The binder covers a stretch of β-strands and neighbouring loops on a DUF3168 domain-containing protein from Pseudonocardiaceae. This surface mixes nonpolar side chains with acidic and basic ones.

The target sequence is: MDIAAVKAAAAAAVEAHVAGLRCFAFVPDAISPPAFFVAEVEVEYDGTFGRGMDTVYLTCRLLVSHATDRTGQEQLDGYLRGAGPLSVKQAIEADPSLGGVCDAVRVQRVSGYGLYEHSNSQYYGAEWRVLIIGRGN

The starting design, a 90-residue minibinder, is: NNNGSLSAEDVREIFAQALKMIDDEEEDKLEKPLVKLLRLMMRYRGNPDLLLRKLEEFRREIERRDPELAREFEEILREIMEEIRRRAAQ

Predicted structure:
Amino acid sequence: MDIAAVKAAAAAAVEAHVAGLRCFAFVPDAISPPAFFVAEVEVEYDGTFGRGMDTVYLTCRLLVSHATDRTGQEQLDGYLRGAGPLSVKQAIEADPSLGGVCDAVRVQRVSGYGLYEHSNSQYYGAEWRVLIIGRGN
Amino acid sequence: NNNGSLSAEDVREIFAQALKMIDDEEEDKLEKPLVKLLRLMMRYRGNPDLLLRKLEEFRREIERRDPELAREFEEILREIMEEIRRRAAQ
């Protein structure tokens, strides 16, 4: 499974579904909120000799303005929902193959709702943990 | 209708439906069996009768090694096997 392609596909899936959200497959140096990006990657290799099934975990972060008014807080709540026009979970899970890069995808949880520091600025946000399963390279 | 053969997309759809049956609390202990399950489905999708036999062997292996895990996984496996039979008959 191509890790760079998996990260890009996750970001693209969110960008295609969620209007007005800038999405990155990598940690950007500076952001203009709201922004979504793949923050961390964990790979669990299949122990089977030859081609097995690998498991990839993405930690994806979404940041909004720290001093959000009511509109910003309503957007963040929309991103957290399991379904809807702002739902990150629905966006990522819409295609089980993420455009052909894997064989299974599941958003396991969202957590860490609170304050984040990014490049010496503070933001409000949350993190999604995404399970992805596909063939080992 | 592909009498007796499942596409890779069939497998992905069946597995995606099975994943919806998992409670968040149980996901960590079911994860390794689920990876093995997906591998079996992808490997044997061209021969559903053989796949069903391999899944029954897999069920028995889990039951032998970890009966509590087997009980938790049983409904998931039953649903998957039923869906395999349904799609193979189309």

Nothing here is measured in an experiment: both the structures and the effects on binding are computed.

The binder meets the target with two helices. Its first helix presents R12, F15, A16 and L19, and its second presents D24, E27, E31, V35, L38, R39 and M42. Each round makes one replacement in the parent sequence, meaning the best binder design so far, and compares the variant with it.

What happens when A16V is made in the first helix of the starting design? Predicted binding is greatly reduced. The small methyl group of A16 rests against P96 in a target loop, whereas the valine variant cannot be placed on the target with confidence. The fit here may be too close for a branched side chain, and valine also suits a helix less well than alanine does. The parent sequence keeps A16.

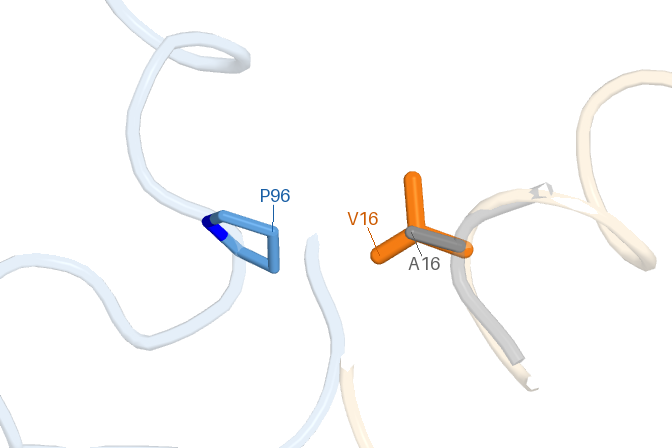
A16V is shown beside target P96 with the variant laid onto the parent's pose, the old side chain in gray, the new one in orange and the target residue in blue. Here and below, any dashes link polar atoms that lie close in one sampled model; a bond that most other predictions lack is treated as absent in the text.

How does the binder respond to R39D, a charge reversal in the second helix? The modelled interaction gets much stronger. R39 forms a salt bridge with target D46, while D39 pairs with target R135 instead, and both touch target M53. Elsewhere, binder M42 gains contact with that methionine, and binder E31 no longer lies close to the like charge of target E44. A short acid plausibly suits this site because the target's loops carry R51 as well as R135. R39D joins the parent sequence.

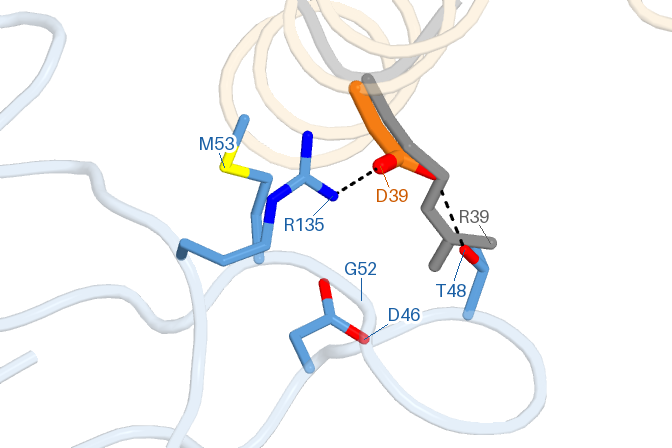
R39D is shown with target D46, M53 and R135.

What is the effect of L38Y, one position earlier? It is predicted to be highly damaging. L38 nestles against target M53, D103 and I133, but with tyrosine no reliable bound arrangement emerges. The likely reason is that a long, rigid ring with a polar tip cannot fit the space that leucine fills. The replacement is dropped.

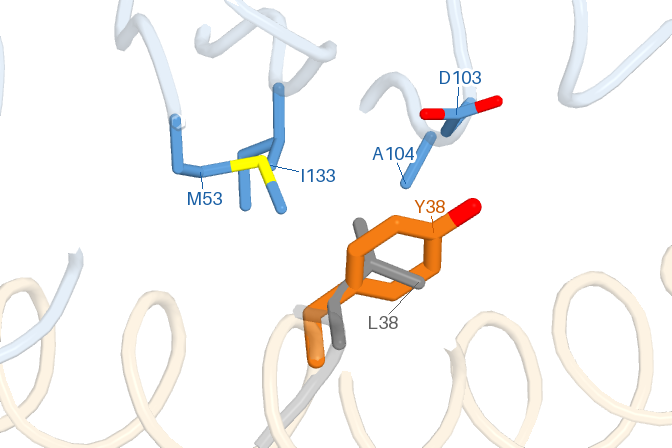
L38Y appears among target M53, D103, A104 and I133.

How does M42Q, which introduces an amide of similar length, compare with the parent sequence? It underperforms in silico. Glutamine keeps methionine's contacts with target M53 and D103 and adds a hydrogen bond to the latter. Binder D28 also gains a salt bridge to target R109, and binder E31 reaches target L131. These added contacts do not explain the decline, though partly burying a polar amide may cost more than its hydrogen bond repays. M42 stays.

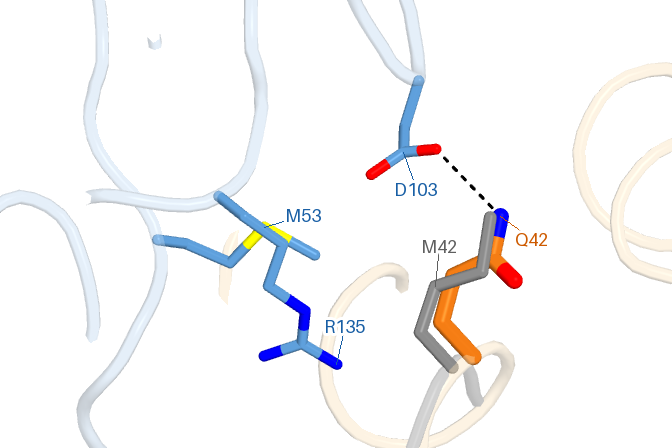
M42Q is drawn with target M53, D103 and R135.

What does E31F do by putting an aromatic ring in place of an acid? Predicted binding is reduced. E31 lies against target Y57 and forms hydrogen bonds with both that tyrosine and target Q108. Phenylalanine gives up these interactions and touches target T55 and L131 instead, which appears to be insufficient compensation. The parent sequence is unchanged.

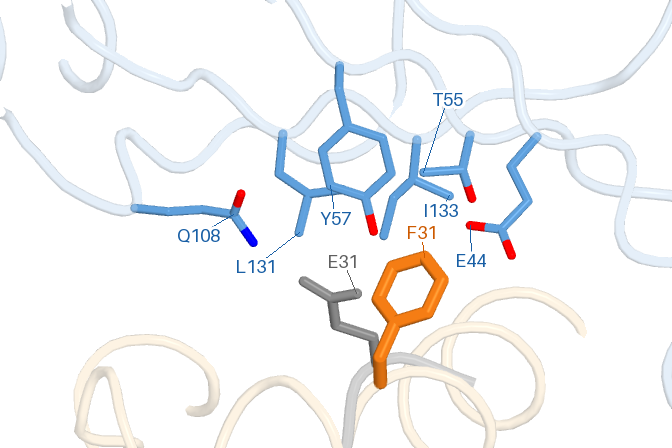
E31F is shown with target T55, Y57, Q108 and L131.

Next door, how does K32Y fare? The variant is expected to be a weaker binder. In the parent sequence, K32 forms a salt bridge with target E44, while tyrosine finds no lasting partner on the target. Losing a charge pair with nothing in return probably accounts for the result, and lysine is retained.

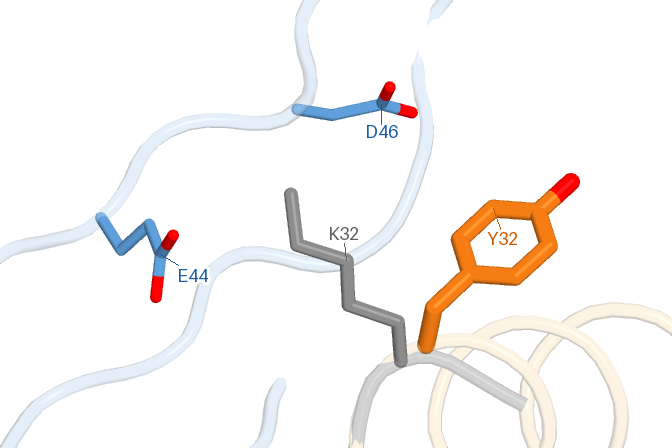
K32Y appears alongside target E44 and D46.

What follows from D39H? The modelled interaction gets much weaker. Histidine still touches target M53, but it lacks the salt bridge that aspartate makes with target R135. Since arginine, aspartate and histidine all reach that methionine, the negative charge is the likelier source of aspartate's advantage. D39 remains.

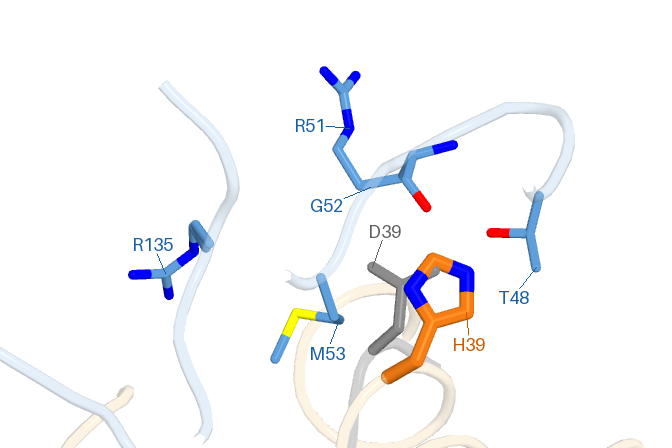
D39H is shown with target R51, M53 and R135.

Back on the first helix, what does R12V do? Predicted binding is sharply reduced. R12 lies along target S97 and D103 and forms a salt bridge with the aspartate. Valine has neither the reach nor the charge to do the same, which may be why the variant has no dependable position on the target. The parent sequence keeps R12.

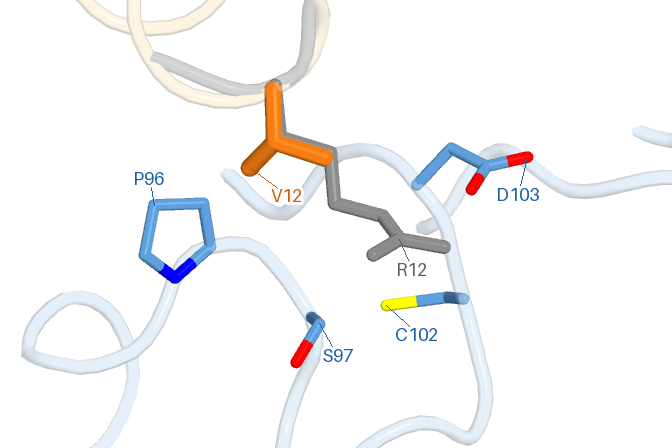
R12V, laid onto the parent's pose, is shown with target P96, S97, C102 and D103.

How does a polar replacement at the same position, R12N, perform? It underperforms by a wide margin in silico. Once again no trustworthy complex is predicted. Asparagine can form hydrogen bonds, but it is short and neutral, so polarity alone seems a poor substitute for arginine's pairing with target D103. The variant is set aside.

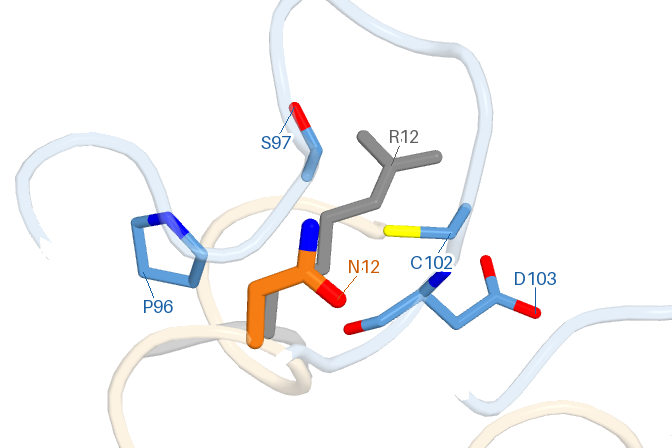
R12N is drawn beside target P96, S97, C102 and D103.

What happens when V35Y enlarges a side chain in the second helix? The change is predicted to be severely damaging. V35 sits against the nonpolar side chains of target M53 and I133, and with tyrosine the binder's placement becomes uncertain. As at binder position 38, a bulky ring probably keeps the helix from settling onto the strands. V35 is kept.

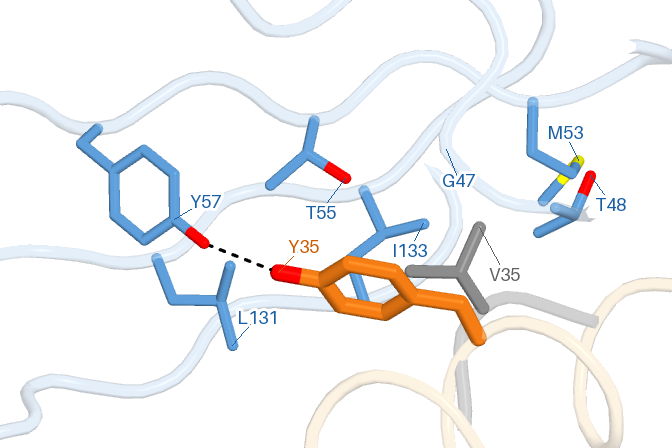
V35Y appears with target M53, T55, Y57, L131 and I133.

How does E27L, which exchanges an acid for a nonpolar side chain, affect the design? Predicted binding is improved. E27 makes a salt bridge with target R106 and a hydrogen bond with target Q108. Leucine loses both bonds, yet stays in contact with both residues and also reaches target L131. The added nonpolar contact seems to outweigh the losses, even though binder E31 again comes close to the like-charged target E44. E27L is carried forward with R39D.

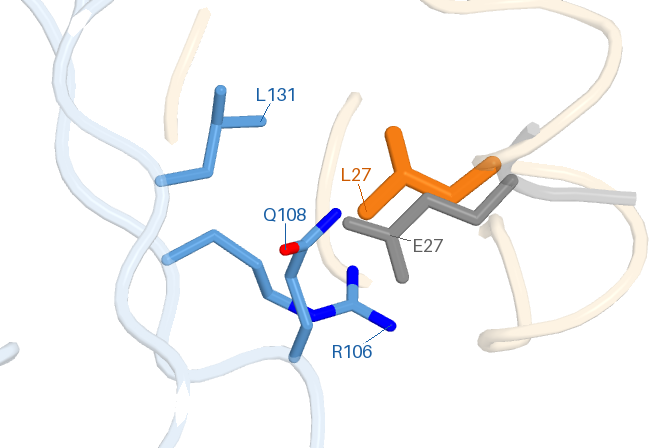
E27L is shown with target R106, Q108 and L131.

What does M42Q do in this new parent sequence? The modelled interaction gets weaker, as in the earlier round. Glutamine again preserves the contacts with target M53 and D103 and adds a hydrogen bond to the aspartate, and this time binder R43 comes near the like charge of target R51. The same result in two backgrounds suggests that the site prefers methionine's nonpolar character, and M42 stays.

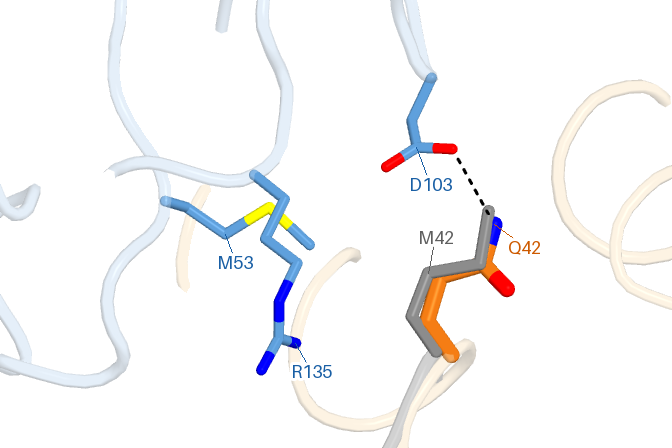
M42Q in the parent sequence carrying L27 is drawn with target M53, D103 and R135.

And what if that position takes a charge, through M42E? The variant is expected to be a much weaker binder. Glutamate gains a salt bridge with target R135, but it loses methionine's contact with target M53 and sits against the negatively charged target D103. Binder L38 does pick up contact with target M53. Repulsion and the cost of partly burying a charge probably overwhelm these gains, and the replacement is not kept.

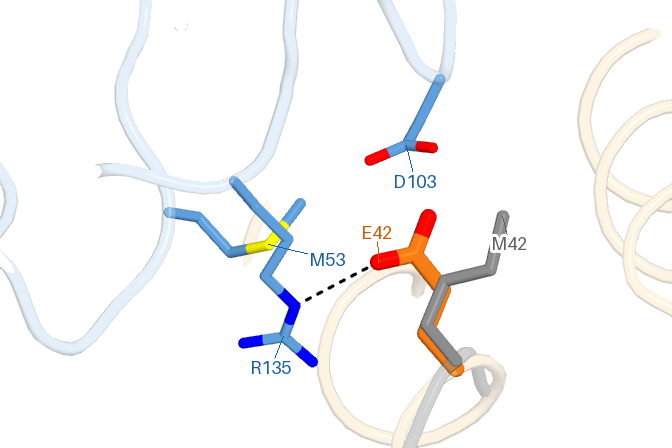
M42E appears with target M53, D103 and R135.

How does the nonpolar replacement D39I turn out? Predicted binding is greatly reduced. In this round's model of the parent, D39 touches target M53 and lies near the like charge of target D46, and its bridge to target R135 is not seen. Isoleucine touches target M53 and R51, while binder R43 draws close to that same arginine. These contacts only partly explain so large a drop, but removing an acid from basic surroundings would fit the results for arginine and histidine too. D39 is retained.

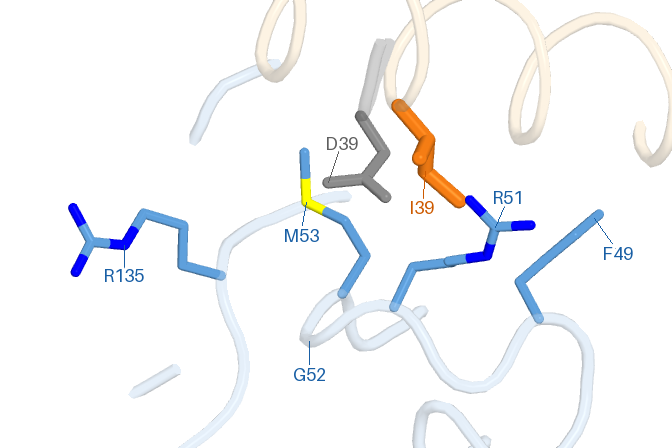
D39I is shown with target F49, R51, M53 and R135.

What is the outcome of L38Y now that the binder carries L27? It is again predicted to be highly damaging. Leucine contacts target D103 and I133 in this parent, and the tyrosine variant has no well-defined way of docking. The apparent lack of room persists despite the change three helical turns away, so L38 stays.

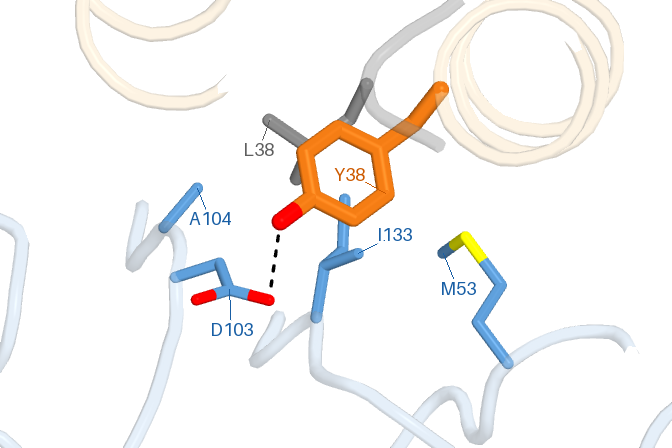
L38Y in the parent sequence carrying L27 is shown among target M53, D103, A104 and I133.

How does R12L compare with the parent sequence? It underperforms heavily in silico. Arginine's contacts with target S97 and D103 give way to a complex that cannot be modelled with confidence. Leucine, unlike valine and asparagine, is a good helix former, so the shared problem is more likely the loss of a long, positively charged side chain. R12 remains.

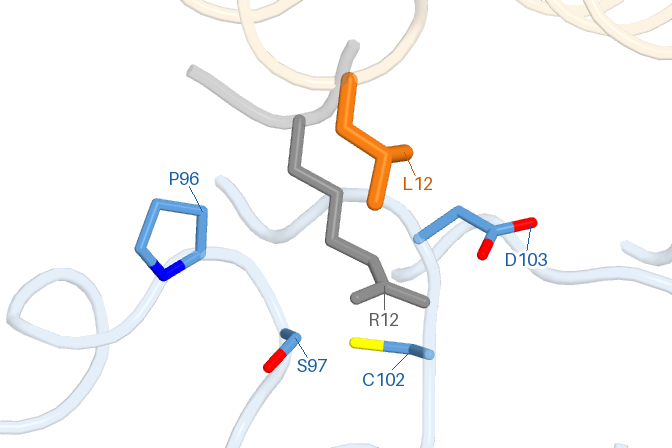
R12L is drawn with target P96, S97, C102 and D103.

What does E31I do to the interface? The modelled interaction gets stronger. Isoleucine gives up glutamate's hydrogen bond to target Y57 but still lies against the ring, adds contact with target L131 and removes a negative charge from beside target E44. Binder D28 also gains a hydrogen bond to target Q108. Phenylalanine lost the tyrosine contact, so shape seems to matter along with nonpolar character, although it was tested in a different parent. E31I joins the parent sequence.

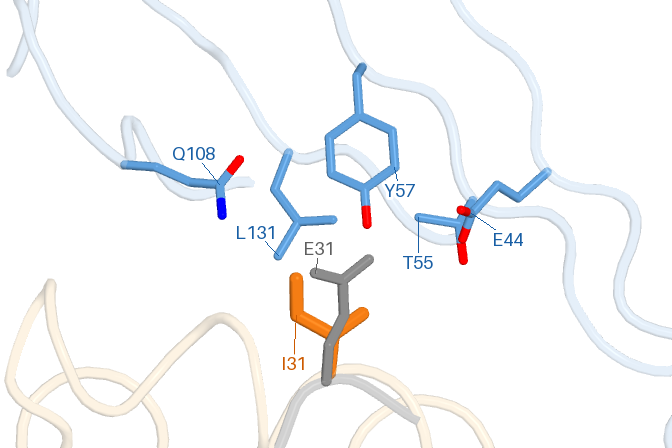
E31I is shown with target E44, Y57, Q108 and L131.

What comes of D28E, which lengthens an acid by one carbon? Predicted binding is essentially unchanged. Both acids form a salt bridge with target R109. Glutamate loses the hydrogen bond to target Q108, and binder R43 loses one to the backbone of target F49, which suggests that neither bond is decisive. With no clear gain, the parent sequence keeps D28.

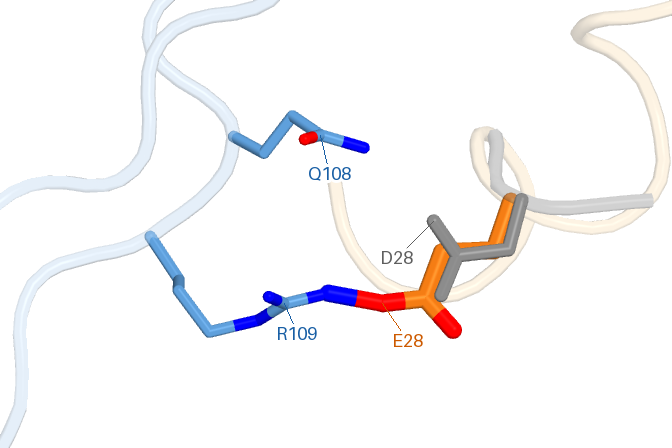
D28E appears beside target Q108 and R109.

The best design overall combines R39D, E27L and E31I. Its interface is predicted with confidence, and it is expected to be a much stronger binder than the starting design.

Its sequence is: NNNGSLSAEDVREIFAQALKMIDDEELDKLIKPLVKLLDLMMRYRGNPDLLLRKLEEFRREIERRDPELAREFEEILREIMEEIRRRAAQ

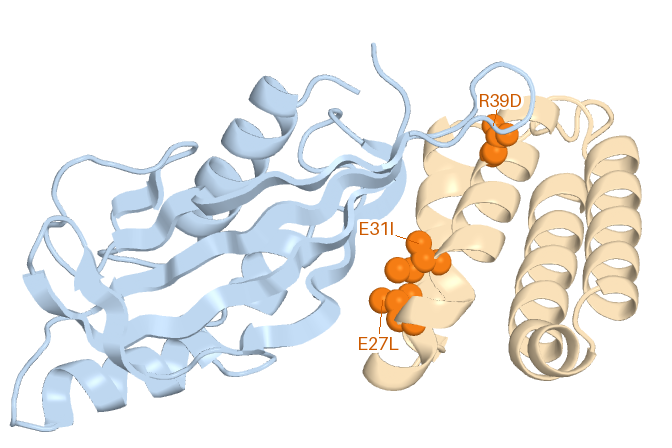
The whole final complex is shown with the target in pale blue, the binder in pale orange and the binder's changed side chains L27, I31 and D39 as orange spheres.

Against this target, the predictions favor a helix that lays a stripe of moderately sized nonpolar side chains across the strands. Binder L27 and I31 share target L131, with the isoleucine also meeting target Y57. Binder V35, L38 and M42 continue the stripe over target M53, I133 and D103. On the first helix, binder F15 covers target A104, and the small A16 fits against target P96.

Around that stripe, the predictions favor matched charges, above all arginine at binder position 12 for target D103 and aspartate at position 39 near target R135. Either acid serves at binder position 28 opposite target R109, and lysine is preferred to tyrosine at 32. Binder D24 pairs with target R106, though no round tests its contribution or that of F15.

The predictions disfavor aromatic rings at binder positions 31, 35 and 38, valine at 16, shorter neutral residues at 12, loss of the acid at 39, and an amide or acid at 42. An extra hydrogen bond or salt bridge does not ensure better predicted binding, because the side chain's size and polarity must also suit its surroundings.